A minibinder for a mycobacterial NlpC/P60 protein

The target is an NlpC/P60 domain-containing protein from Mycobacteriaceae.

Target sequence: MAPEAPGGGGGGAATAVQAALTQVGTPYVWGGAAPGGFDCSGLVMWAFHQAGINLPHSSQAQANGGQPVALSDLQPGDVLTFYSDASHSGIYVGDGMMIHSSTYGQPVRVVPMTSSGPIHNARRY

Starting binder sequence: NRRRKIEYFYKVKKKVLIYLYILLKRGIMTEEQVIYILAFVATADPSDMDRMRQLNGFLRRMLDENQ

Folding the sequences together gives this model.
Amino acid sequence: MAPEAPGGGGGGAATAVQAALTQVGTPYVWGGAAPGGFDCSGLVMWAFHQAGINLPHSSQAQANGGQPVALSDLQPGDVLTFYSDASHSGIYVGDGMMIHSSTYGQPVRVVPMTSSGPIHNARRY
Amino acid sequence: NRRRKIEYFYKVKKKVLIYLYILLKRGIMTEEQVIYILAFVATADPSDMDRMRQLNGFLRRMLDENQ
């Protein structure tokens, strides 16, 4: 039995958010894309893979796929990218918050979306 | 313009190697962390540009935030 997941931008988005939230506390590991260790785009890729959506393991590539989203229209599950070079990514979880894997010594956690530097764009998958 | 993209990739790869050296020398990154990243960098080619640019941005920020 596969219950319908409540959430923001649809069933896939809700699944991705829920999957990412199960990983709070996981260590940052560059190149990581599975439970036990994630880099930024690895967490995003892994979370969406649980929803059957295949994203590339690159924050820049994640910034260019899916549909563009205005920051005034963010919904849980939207992928946020950061800095002019789009070198960081996370998943919006609502209420101005995102989940991300940021750097060594900082585990996967939910933070204000404004705490990671300038926003590059938002994409909906 | 394919030649320009390849030249740019190797410029970014060179920057990544320089940042890794600095971060290691200053004790900001461990030998294990650097060696693990070097396994990727050593075999990367221009098709890895997006991943290399992500790494470059990440390492630059680590250096800036830990000065």

All structures here are computed rather than measured, as is every verdict on whether a mutation strengthens, weakens or preserves binding.

L55I, within the binding region of the binder, is predicted to disfavor binding strongly. Leucine 55, in the binder's third helix, rests against target W30, and isoleucine does too, so the contacts do not explain the loss. Isoleucine branches closer to the backbone and may fit the helix or the tryptophan less comfortably. The starting design remains the running best.

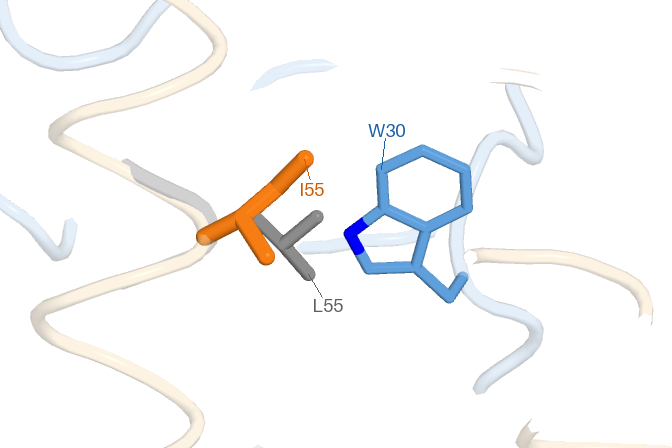
L55I beside target W30, with the old side chain in gray, the new one in orange and target residues in blue. Dashes in these pictures mark polar contacts in a single prediction; the text counts only contacts that most of the models share.

From what the model says, Q54E likely enhances binding. Glutamine 54, in the third helix, hydrogen-bonds to target S41 and to both the side chain and backbone of S59. Glutamate keeps these bonds while bringing a negative charge near target D39. A carboxylate is a strong acceptor for hydroxyl and backbone amide groups, which may outweigh the repulsion. Q54E is carried forward.

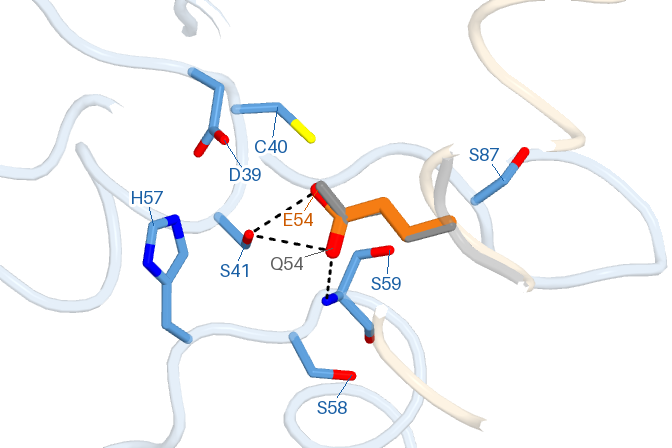
Q54E among target D39, S41, S59 and their neighbors.

Our model estimates that Y36H boosts binding. In the binder's second helix, tyrosine 36 lies against target W30, whereas histidine makes a hydrogen bond to that residue's backbone. A directional polar bond appears to be worth more here than the tyrosine's packing. Y36H joins Q54E in the running best.

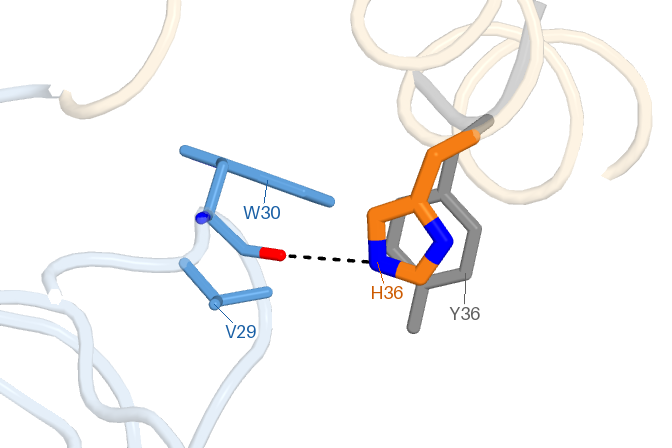
Y36H next to target V29 and W30.

F40L and L55I together are expected to disfavor binding. Phenylalanine 40, in the second helix, leans on target W30, but the smaller leucine only grazes W30 and G31. Isoleucine 55 still meets the tryptophan, while binder F58 loses touch with it and E54 gains contact. Thinner aromatic packing is a plausible cost, but L55I has already fared poorly alone, so the share due to F40L is unknown. Neither is kept.

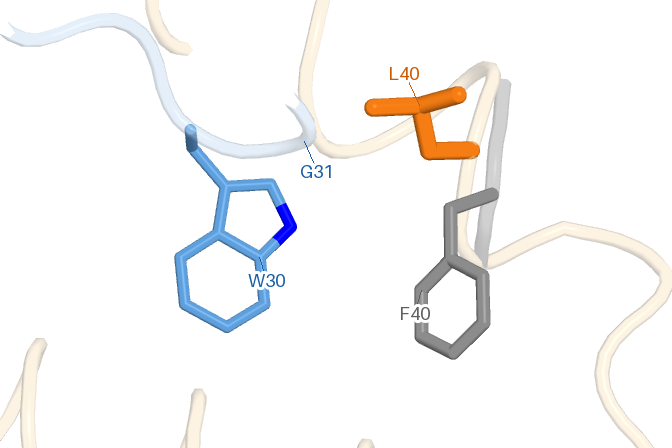
F40L with target W30 and G31.

The model suggests that H36W with R51I likely diminishes binding. Tryptophan 36 preserves the bond to the backbone of target W30 and adds packing. Arginine 51, in the third helix, touches W30 and H57, forms a salt bridge with target D39, and hydrogen-bonds to S41 and H57. Isoleucine retains only the W30 contact. The lost polar network is the likelier cause, although the mutations are not tested separately, and both are dropped.

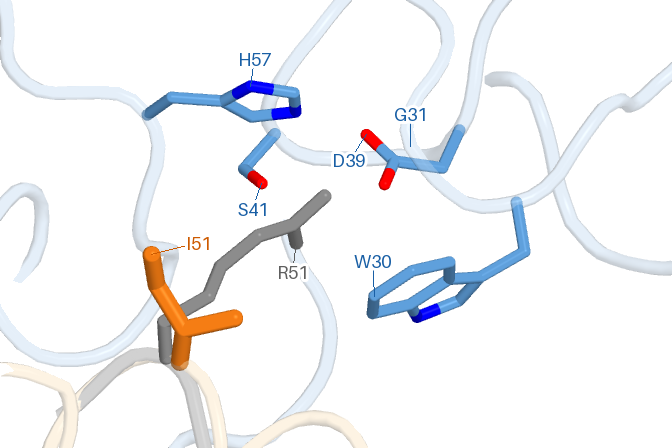
R51I with target W30, D39, S41 and H57.

Our model estimates that L55K greatly diminishes binding. Lysine still lies along target W30 and even forms a salt bridge with D39, while the backbone of binder E54 gains a bond to target Q60. However, binder H36 loses its bond to W30, R51 loses its packing there, and R53 loses its bond to Q60. A charge at this hydrophobic position seems to unsettle its surroundings more than the salt bridge can repay. Leucine stays.

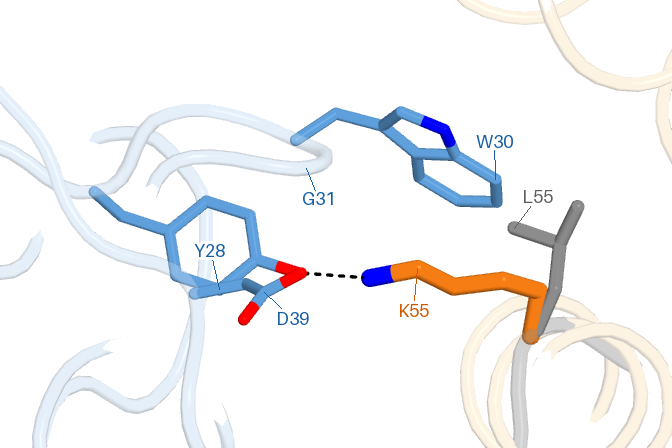
L55K near target Y28, W30 and D39.

The pair Q33E and R53M has a neutral predicted influence on binding. In the second helix, glutamate 33 touches target Y104 as glutamine does. In the third, methionine 53 keeps the arginine's contact with target Q60 but cannot replace its hydrogen bond, and binder R51 gains a bond to the backbone of H57. The bond to Q60 looks dispensable, unless the changes offset one another. The running best is unchanged.

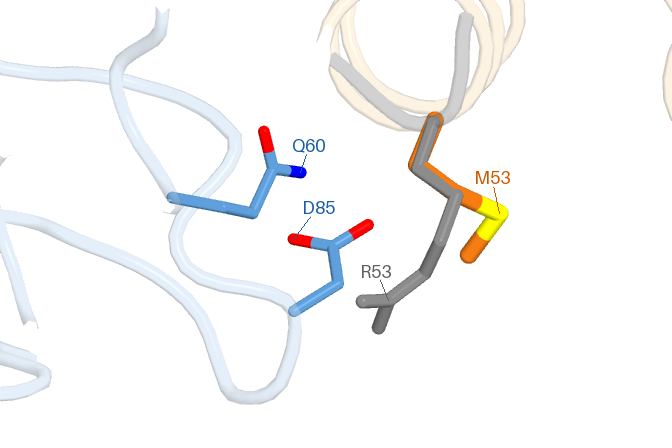
R53M near target Q60 and D85.

By the model's account, F58Y likely has no effect on binding. Phenylalanine 58, in the third helix, nestles among target Y28, W30, T103 and Y104. Tyrosine stays against Y28 and T103 and hydrogen-bonds to T103 and the backbone of Y104, but gives up packing with W30 and Y104. Among other small rearrangements, binder M62 loses contact with Y104. Polar gains and packing losses apparently balance, and phenylalanine is retained.

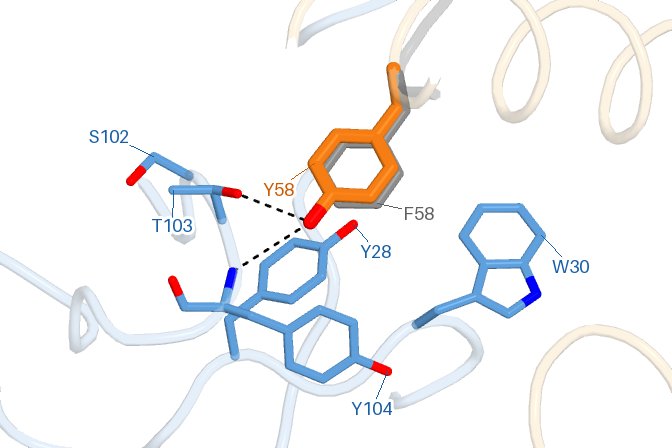
F58Y among target Y28, W30, T103 and Y104.

Our model estimates that Q33V with I37A sharply reduces binding. Valine 33 maintains the contact with target Y104, but alanine 37, in the second helix, hardly reaches the W30 side chain that isoleucine covers. Binder H36 also loses its bond to W30, and F58 its packing there. Shortening residue 37 probably loosens the cluster around the tryptophan, though a contribution from Q33V cannot be excluded. Both are discarded.

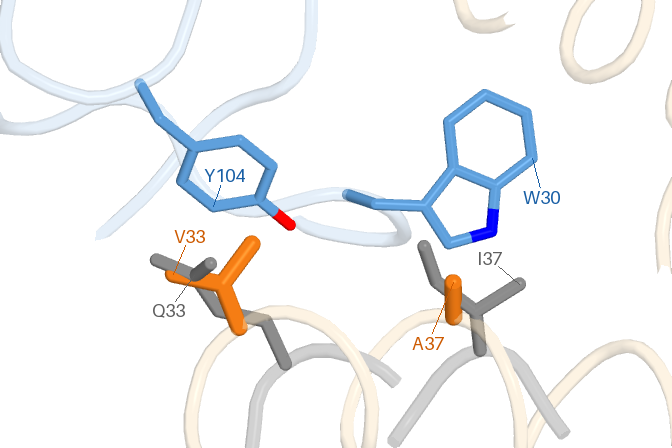
I37A and Q33V with target W30 and Y104.

R51E, in the binder's third helix, is computed to disfavor binding. The arginine's salt bridge to target D39, its hydrogen bonds to S41 and H57 and its contact with W30 all disappear, and glutamate merely brushes H57. Together with the design containing R51I, this suggests that the site calls for a long, positively charged hydrogen-bond donor. The mutation is not adopted.

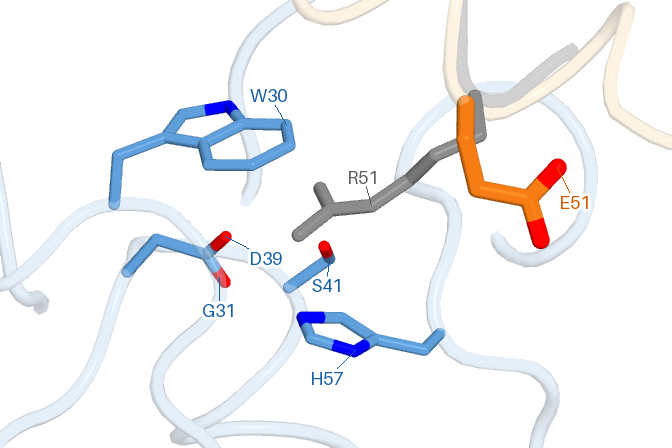
R51E with target W30, D39, S41 and H57.

From what the model says, H36A with R61Q likely weakens binding. Alanine 36 makes no lasting contact with the target, so the bond to the W30 backbone is gone. Glutamine 61, in the third helix, stays against target Y83 but lacks the arginine's hydrogen bond to S87, and binder E54 also slips away from S87. Either missing bond could account for the decline, and the running best stands.

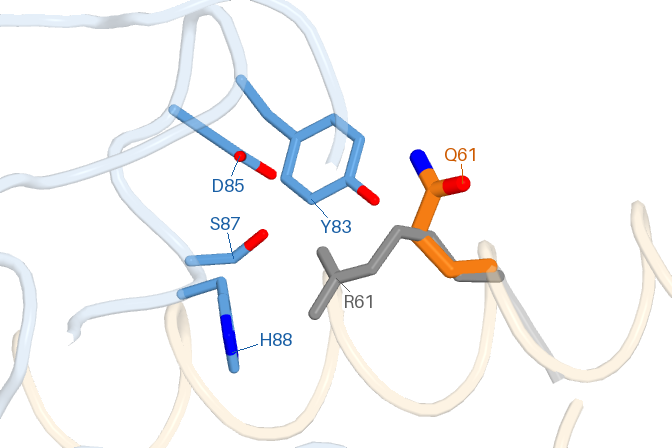
R61Q near target Y83, D85 and S87.

Our model estimates that F40W combined with R51K boosts binding. Tryptophan 40 meets target W30, as phenylalanine does, but offers a broader ring surface. Lysine 51 reproduces the arginine's packing, its salt bridge to D39 and its bonds to S41 and H57. Nearby, binder D50 gains contact with target A61 and a backbone hydrogen bond to S58, while E54 loses contact with S87. A closer overall fit may be responsible, but neither mutation can be credited alone. Both enter the running best, alongside Y36H and Q54E.

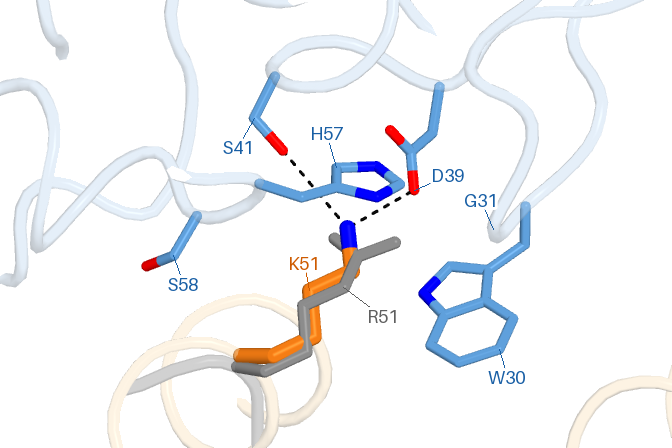
R51K with target W30, D39, S41, H57 and S58.

D50H, in the binder's third helix, is predicted to have a neutral influence on binding. Histidine, like aspartate, touches target Q60 and A61 and bonds to S58 through its own backbone. Because that bond needs no particular side chain, the tolerance is understandable. Aspartate is kept.

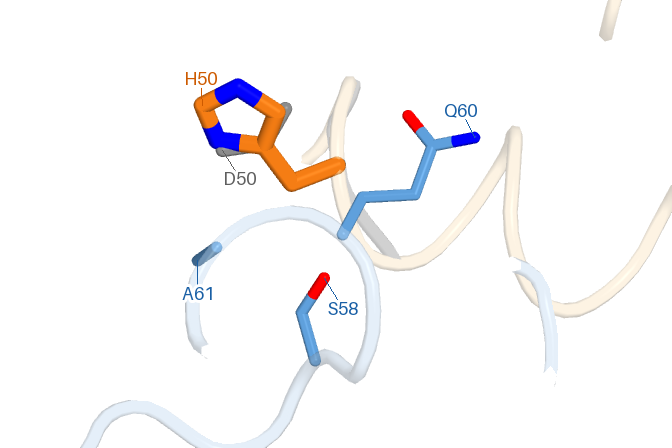
D50H beside target S58, Q60 and A61.

The model indicates that E54R likely causes a large drop in binding. Glutamate accepts hydrogen bonds from target S41 and S59, whereas with arginine the binder cannot be placed reliably, so no new contacts can be described. A positive charge might seem to suit nearby target D39, but arginine is bulkier and donates hydrogen bonds, which probably mismatches a site that accommodates glutamate or glutamine. Glutamate stays.

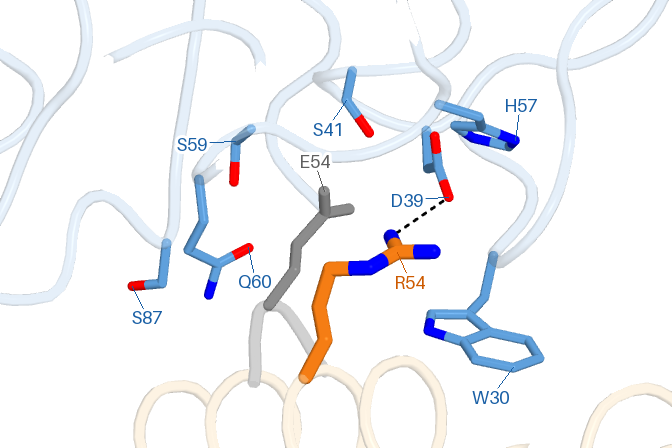
E54R with target D39, S41, S59 and surrounding residues.

Our model estimates that M62Y does not change binding. Methionine 62, in the third helix, lies against target Y104, and tyrosine does the same without adding a hydrogen bond. This contact seems to accept either a flexible or an aromatic side chain. The running best keeps methionine.

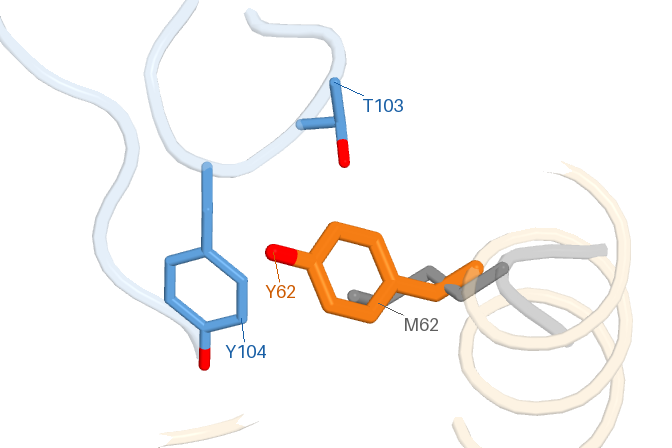
M62Y next to target T103 and Y104.

L55D together with F58Y is expected to disfavor binding strongly. Aspartate 55 still touches target W30, and tyrosine 58 contacts Y28, W30 and T103, hydrogen-bonding to the threonine but leaving Y104. Binder K51 loses its W30 contact and its bonds to S41 and H57. Since F58Y alone is neutral in an earlier background, suspicion falls on L55D, which puts a short, charged group where leucine presents a nonpolar surface. Neither is carried forward.

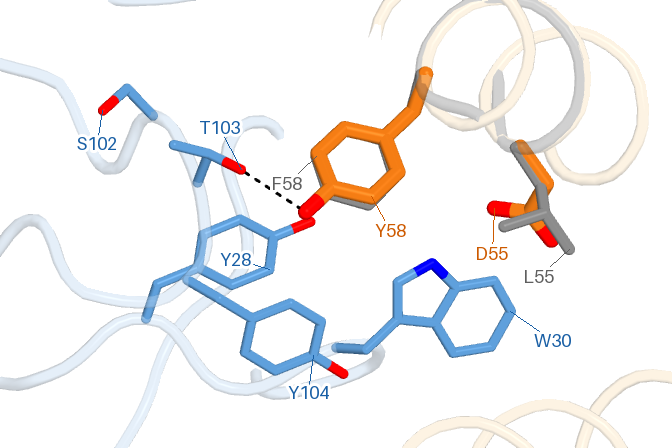
F58Y and L55D with target Y28, W30, T103 and Y104.

From what the model says, I37N with E54Q likely diminishes binding by a wide margin. The binder shifts on the target. Asparagine 37 gives up the isoleucine's hold on target W30 and only skims Y104, while glutamine 54 has no stable contact in place of the bonds to S41 and S59. Glutamine makes those bonds in the starting design, so the polar residue at 37 may drive the shift, compounded by undoing an earlier gain. Both mutations are set aside.

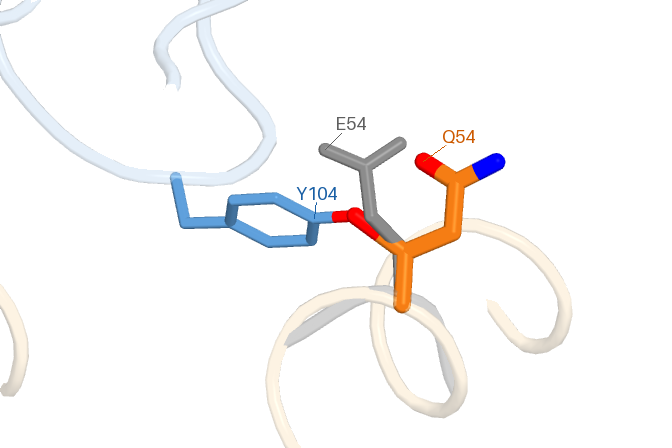
E54Q and target Y104, with the old binder laid onto the new pose.

The best design overall carries Y36H, F40W, R51K and Q54E. It is predicted to bind far better than the starting design, and its interface is modelled with confidence.

Final binder sequence: NRRRKIEYFYKVKKKVLIYLYILLKRGIMTEEQVIHILAWVATADPSDMDKMRELNGFLRRMLDENQ

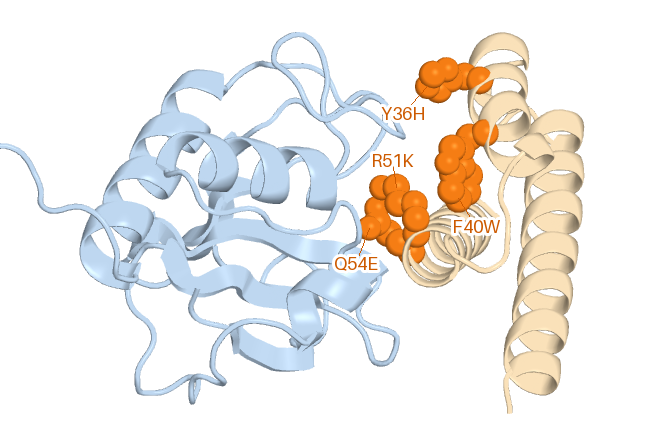
The whole final complex, with the target in pale blue, the binder in pale orange and side chains that differ from the start as orange spheres.

The predictions favor a binder that surrounds target W30 with well-fitted hydrophobic side chains: isoleucine at 37, a large aromatic at 40, leucine at 55, and phenylalanine or tyrosine at 58, which also reaches Y28 and T103. Histidine at 36 adds a hydrogen bond to the W30 backbone. Position 55 appears especially exacting, since every design that replaces its leucine fares worse, even with isoleucine.

Beside this cluster, the predictions favor lysine or arginine at binder position 51, to engage target D39, S41 and H57, and an acceptor at 54, preferably glutamate, for S41 and S59. Binder R61, which contacts Y83 and S87, is prudent to keep, though it is never changed alone. Positions 50 and 62 tolerate the replacements tried, as do 33 and 53 when given glutamate and methionine together.

The changes to avoid, on these predictions, are a charge at 55, reversed charges at 51 or 54, and probably small or polar residues at 37. A new salt bridge or hydrogen bond offers little expected benefit when it comes at the expense of the fit around target W30.